The target is NirD, the small subunit of nitrite reductase from an unclassified Neptuniibacter.

Target sequence: MTTIDSNAEWIDLCSKNDLIPHSGVAAMHEGQQIALFYIPEYENEIFAVGNNDPFSGSNVLSRGLIGDLQGEPMVASPLYKQHFSLSSGACIEEPDVSVPVWPARFVDDQVQIML

Starting nanobody, numbered sequentially along the chain: QVQLVESGGGLVQAGGSLRLSCAVSGRIRANSIMGWFRQAPGKEREFVATIWLFNGRTLYADSVKGRFTISRDTAKNMVFLQMNSLKIEDTALYYCAVIEPGTGTRINRPSSVAYWGQGTQVTVSS

Modelled complex:
Amino acid sequence: MTTIDSNAEWIDLCSKNDLIPHSGVAAMHEGQQIALFYIPEYENEIFAVGNNDPFSGSNVLSRGLIGDLQGEPMVASPLYKQHFSLSSGACIEEPDVSVPVWPARFVDDQVQIML
Amino acid sequence: QVQLVESGGGLVQAGGSLRLSCAVSGRIRANSIMGWFRQAPGKEREFVATIWLFNGRTLYADSVKGRFTISRDTAKNMVFLQMNSLKIEDTALYYCAVIEPGTGTRINRPSSVAYWGQGTQVTVSS
């Protein structure tokens, strides 16, 4: 696994056709649930965060309400309504709480994330 | 195997500055968070600052905001802590830390840290 050096590895996670604009879908990679959000209005279009809501312990963030706070894309947990940045993973209400975020991109018809 | 090596500690007068460095060997995930914690004699290890490696977002303890700056050089696998306007209460052993996704939900707690360095001593004299 390559992380912070120049040998970081992009992997294919799913087809772009699996995504719904302005909505989240859950994907699985090596036992980890990843919430993918396709938001075409942003230059990066595609965002990947952990699907686990750290306040409830449930894998629900892909079902959250998408929003924007001053140009930063956000998701609100469907259970407890905390907001998480789709760019950084940080919780807005409790900034010391974070969900994992993966760099994500489209290459051809594939959604890729960087491990 | 991940190893973290701190450097840059030393003795400095109050009001002075120091710059700590942390070199990372081995591989960590792209979505890792790195940071600094410190431990003064007789006290528990406490959060100082963190930085998200892939986008550079930072978080600071209230006691160091405006005086300390955390930064990263991902090409060199290094993280830095610039410490300005040092106070006697900043005296501590400073630890570099890596927090990986899934080890904890609060990034300012020692229990969330996956890998620790050995620490570098900072001593601030009056």

All the structures and binding effects described here come from computation, and none has been measured.

The first trial puts isoleucine in place of Arg106, in the binder's CDR3, and is predicted to weaken binding. The arginine forms salt bridges with the target's Glu94 and Asp96 and lies against Val97. Isoleucine offers those carboxylates neither a charge nor a hydrogen bond, and the variant cannot be placed on the target with confidence. Arg106 stays.

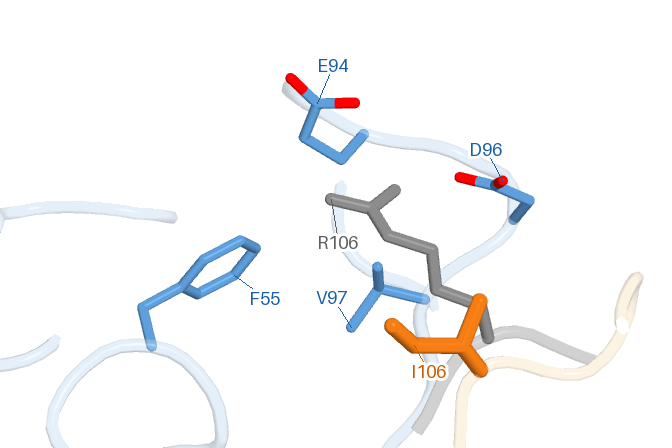
Isoleucine in place of binder Arg106, near target Glu94, Asp96 and Val97, with the old side chain gray, the new one orange and the target's residues blue. Dashes in these pictures mark polar contacts in a single prediction; the text counts only contacts that most of the models share.

Valine in place of the neighboring Ile107 is expected to enhance affinity. Both residues rest against the target's Asp96 and make a backbone-to-backbone hydrogen bond with it. The pose shifts, however, and CDR2 gains contacts: Trp52 hydrogen-bonds to target Ser98, Asn55 meets target Ser88, and Arg57 bonds to the backbone of target Pro95. Removing one methyl group may let the nanobody seat itself better. This design becomes the current lead.

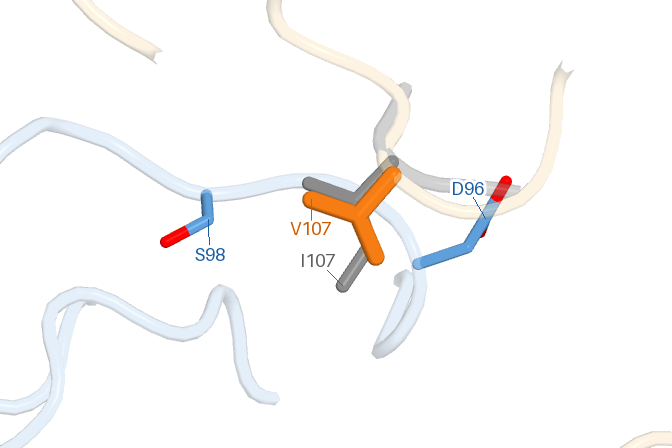
Valine in place of binder Ile107, with target Asp96 and Ser98.

With valine in place of Leu59, in CDR2, the design is a poorer predicted binder. Leucine reaches the target's Asp96, whereas the shorter valine only grazes Pro95. The pose moves, and binder Trp52 loses its hydrogen bond to Ser98. Leucine's extra reach seems to matter, and it is retained.

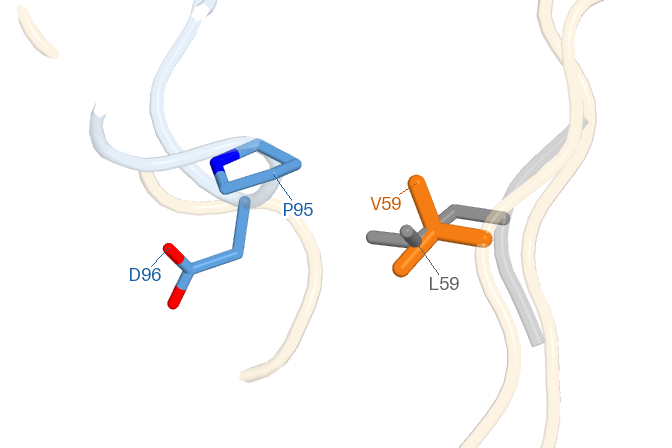
Valine in place of binder Leu59, with target Pro95 and Asp96.

Glutamate in place of Arg106 is predicted to destabilize the complex. The salt bridges to target Glu94 and Asp96 give way to glancing contact with Asp96 and Val97, probably because an acid now faces other acids. Binder Arg27 gains a salt bridge to target Glu9, but Trp52 and Arg57 lose their hydrogen bonds to the target. The current lead stands.

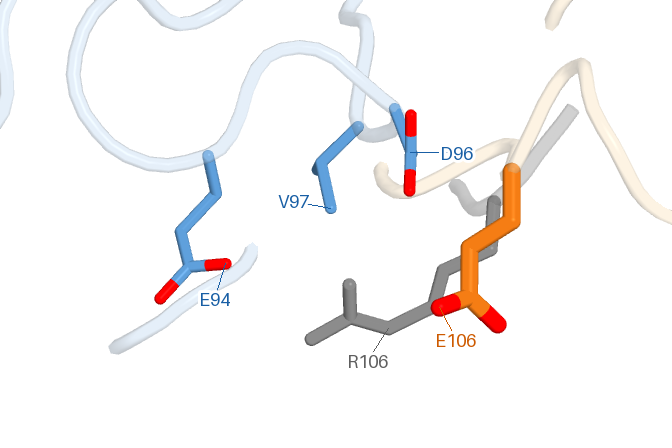
Glutamate in place of binder Arg106, with target Glu94, Asp96 and Val97.

In CDR1, aspartate in place of Ala30 is expected to hurt. Alanine sits against the target's Met114, while aspartate lies against Ile4 in a shifted pose that lacks the bond from binder Arg57 to Pro95. A carboxylate is likely a poor match for these nonpolar neighbors, and the change is dropped.

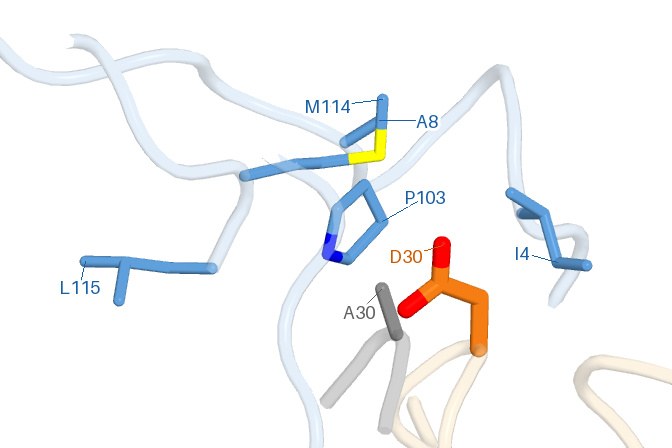
Aspartate in place of binder Ala30, with target Ile4, Pro103 and Met114.

Histidine in place of Arg106 leaves predicted binding about the same. A hydrogen bond to target Asp96 replaces the salt bridges and the Val97 contact, and binder Arg57 loses its bond to Pro95. Set beside isoleucine and glutamate, this suggests that the position needs a hydrogen-bond donor for Asp96 more than it needs a full positive charge. With nothing gained, the current lead keeps arginine.

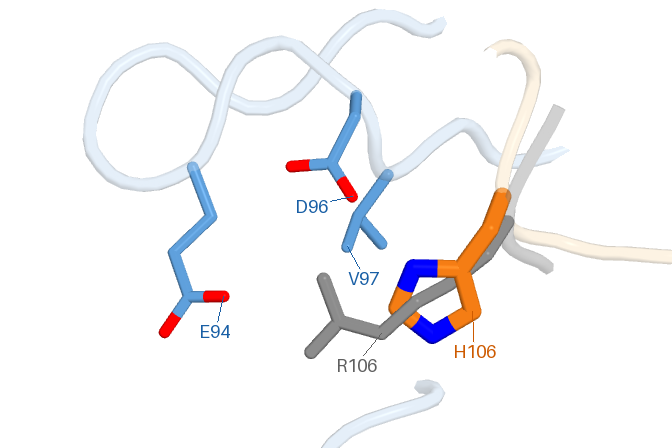
Histidine in place of binder Arg106, with target Glu94, Asp96 and Val97.

Serine in place of Phe54, in CDR2, is predicted to strengthen binding. The ring lies on the target's Val101 and Pro103, and serine trades that packing for a hydrogen bond to the backbone of target Ser87. Next door, binder Asn55 leaves Ser88 and bonds to target Glu72, while binder Pro101 loses its hold on target Pro100. A small polar residue apparently suits the Ser87 loop well enough to repay the lost nonpolar contact. Ser54 is carried forward.

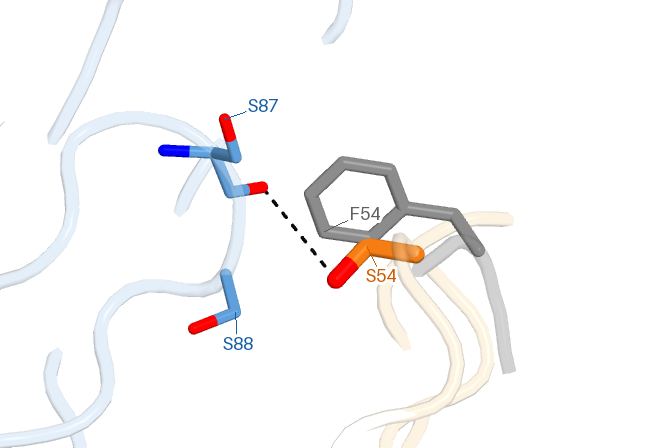
Serine in place of binder Phe54, with target Ser87 and Ser88 and the old binder laid onto the new pose.

Asparagine in place of Leu59 is expected to reduce affinity sharply. In the current lead, leucine covers the target's Pro95 and Asp96, but with asparagine no reliable binding mode emerges, so there are no new contacts to inspect. Taken with the valine result, this suggests that the position needs both length and nonpolar character. Leu59 stays.

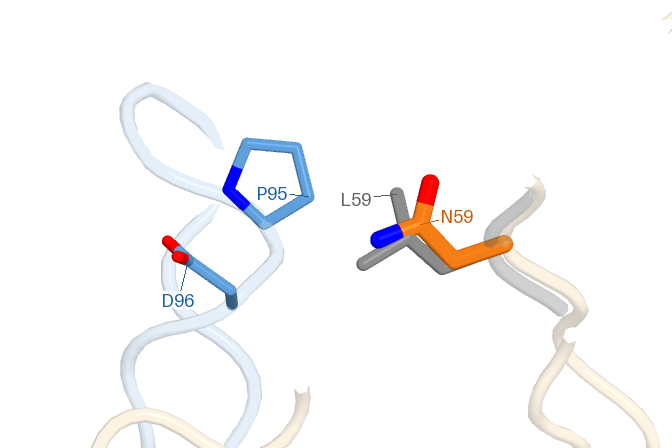
Asparagine in place of binder Leu59, with target Pro95 and Asp96.

The next trial combines serine in place of Gly26, asparagine in place of Ser54 and histidine in place of Arg57, and gives a poorer predicted binder. Gly26, in CDR1, only brushes target Thr3, and serine makes no lasting contact. Asn54 keeps the bond to the Ser87 backbone, while His57 rests on target Ser88 where arginine rested on Ala90. Binder Asn55 also returns to Ser88, giving up its bond to Glu72. That loss may contribute, but no single change can be blamed, and none is kept.

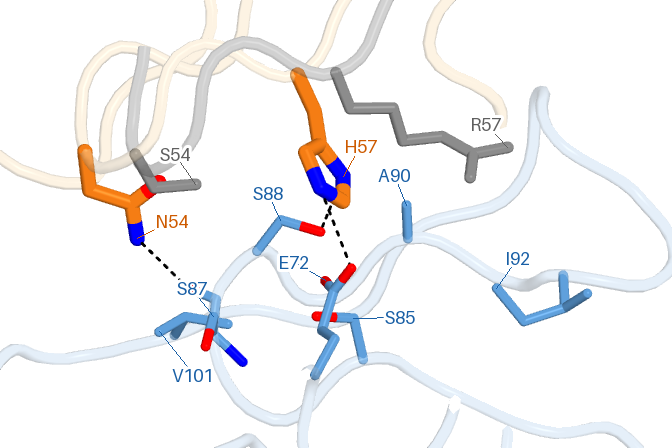
Histidine in place of binder Arg57 and asparagine in place of Ser54, with target Glu72, Ser87, Ser88 and Ala90.

Proline in place of Gly104, in CDR3, is predicted to stabilize the complex greatly. Glycine merely skims the target's Pro54, Val97 and Ser98, whereas the proline ring fits against Asn52, Pro54 and Val99. The rest of the loop adjusts too: Pro101 regains target Pro100, the Gly102 backbone bonds to target Gln32, and Arg106 settles against Asp96, although Thr103 leaves Asn52. Proline probably both fills an underused, largely nonpolar space and stiffens the loop in a useful shape. This is now the current lead.

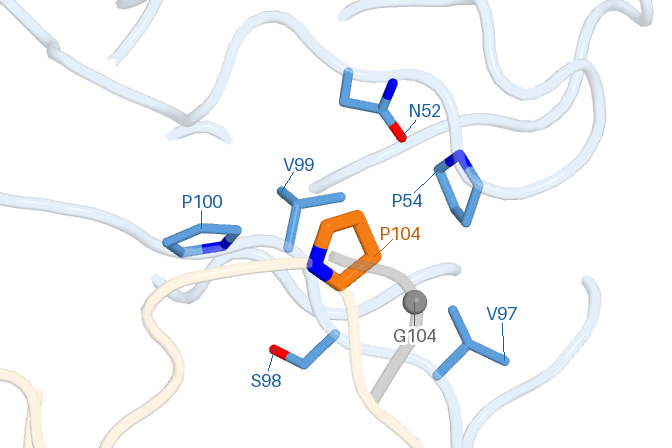
Proline in place of binder Gly104, with target Asn52, Pro54 and Val99.

Tyrosine in place of Ser54 is predicted to weaken binding. Its ring reaches the target's Pro103, as phenylalanine's did, but the hydrogen bond to the Ser87 backbone is gone, and binder Arg106 fits less closely against Asp96. Again, aromatic packing seems to be worth less here than the polar contact, so serine remains.

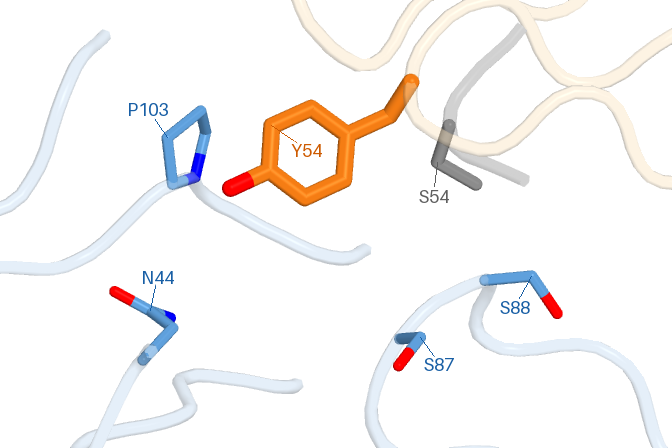
Tyrosine in place of binder Ser54, with target Ser87, Ser88 and Pro103.

Isoleucine in place of Val107, restoring the starting residue, is expected to hurt considerably. Its own contacts with target Asp96 are the same as valine's, and binder Asn108 even gains a hydrogen bond to that residue. Elsewhere, though, the binder loses the packing of Trp52 against Ser98, the bond from Asn55 to Glu72 and the close fit of Arg106 against Asp96. As in the earlier comparison, the extra methyl group seems to act indirectly, through how the rest of the interface fits. Valine is retained.

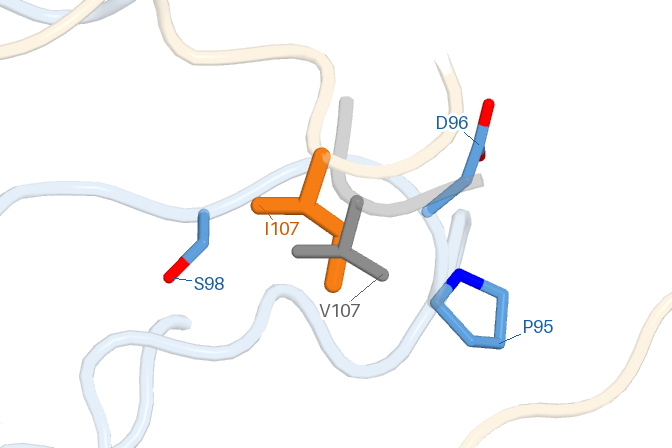
Isoleucine in place of binder Val107, with target Pro95, Asp96 and Ser98.

Glycine in place of Pro101, in CDR3, has essentially no effect on predicted affinity. Firm contact with the target's Pro100 dwindles to a light touch, and binder Arg106 eases off Asp96, while binder Arg29 gains contact with target Trp102. Either these differences cancel or the proline contributes little. The current lead is unchanged.

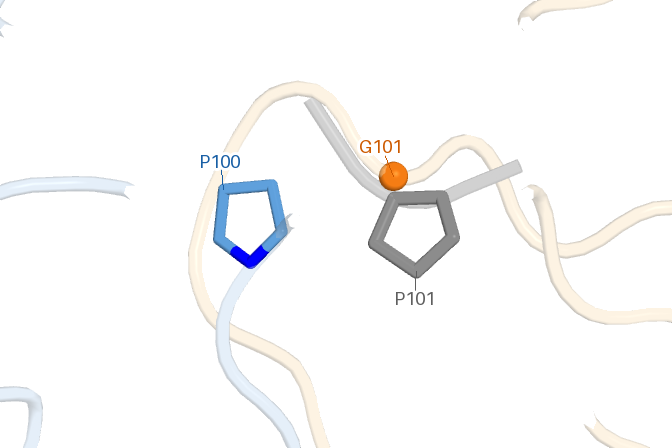
Glycine in place of binder Pro101, with target Pro100.

Together, tyrosine in place of Asn31, alanine in place of Pro101 and valine in place of Gly102 are expected to enhance affinity. In CDR1, Asn31 contacts only the target's Val101, while tyrosine spreads across Val101, Trp102 and Pro103. Ala101 hardly reaches target Pro100, and Val102 preserves the backbone bond to Gln32. Binder Arg29 gains a hydrogen bond to the Val101 backbone and Ala30 settles against Met114, though Pro104 leaves Asn52. An aromatic ring on this hydrophobic patch is a plausible source of the gain, but the trial does not isolate it. All three changes enter the current lead.

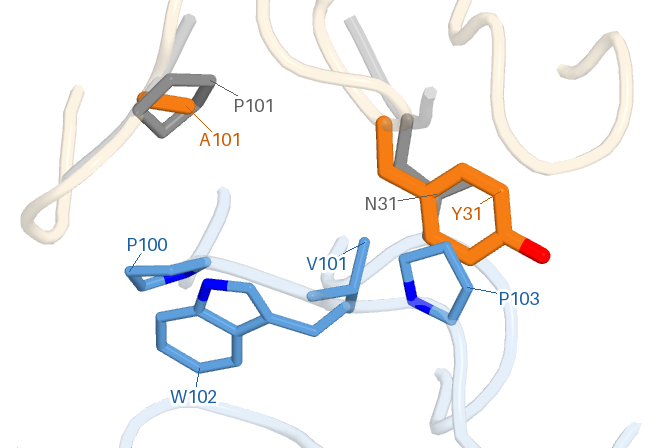
Tyrosine in place of binder Asn31 and alanine in place of Pro101, with target Pro100, Val101, Trp102 and Pro103.

Phenylalanine in place of Ser54, glycine in place of Pro104 and isoleucine in place of Val107, all starting residues, make a far poorer predicted binder. Phe54 lies against target Ser87, Val101 and Pro103 but lacks serine's hydrogen bond. Gly104 only skims Pro54, Val99 and Pro100, where proline fitted snugly. Ile107 keeps the Asp96 contacts and binder Asn108 again bonds to Asp96, but Arg29 loses its bond to target Val101. The individual costs cannot be separated, although the result agrees with the earlier single changes at each position. None is kept.

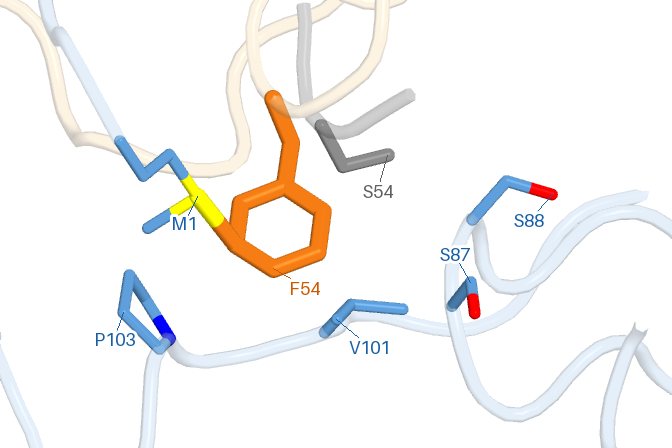
Phenylalanine in place of binder Ser54, with target Ser87, Val101 and Pro103.

The best design overall carries Tyr31, Ser54, Ala101, Val102, Pro104 and Val107. It is a far better predicted binder than the starting nanobody, and its interface is modelled with confidence.

Final sequence: QVQLVESGGGLVQAGGSLRLSCAVSGRIRAYSIMGWFRQAPGKEREFVATIWLSNGRTLYADSVKGRFTISRDTAKNMVFLQMNSLKIEDTALYYCAVIEAVTPTRVNRPSSVAYWGQGTQVTVSS

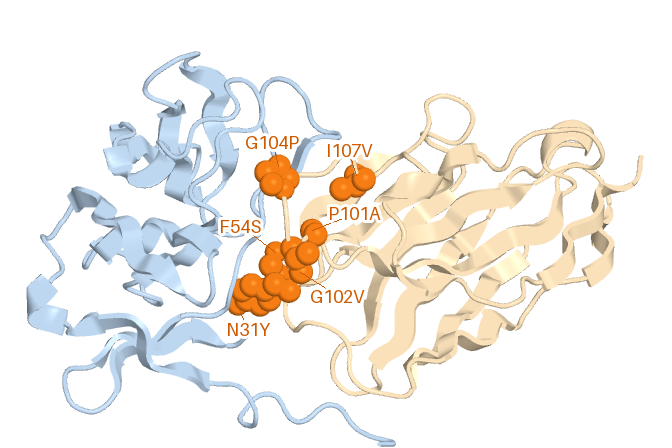
The whole final complex, with the target pale blue, the binder pale orange and the side chains that differ from the start as orange spheres.

The predictions favor a binder whose CDR3 follows the target from Glu94 to Pro100, with the backbones of Thr105 and Val107 bonded to target Ser98 and Asp96. Along that loop they favor proline at 104 against target Pro54 and Val99, valine over isoleucine at 107, and at 106 a donor for the acidic patch, with arginine and histidine about equal. Binder position 101 appears tolerant of small residues.

In CDR2, the preference is for serine at 54 bonded to the target's Ser87 backbone and leucine at 59 over Pro95 and Asp96, with Trp52, never varied here, contacting Ser88, Ala90 and Ser98. In CDR1, alanine at 30 suits the surface around target Met114, and tyrosine at 31 covers Val101 to Pro103, though its support comes only from a combined trial. At the binder's key positions, the predictions argue against an acidic or purely aliphatic side chain at 106, aspartate at 30, an aromatic ring at 54, a shorter or polar residue at 59, glycine at 104 and extra bulk at 107.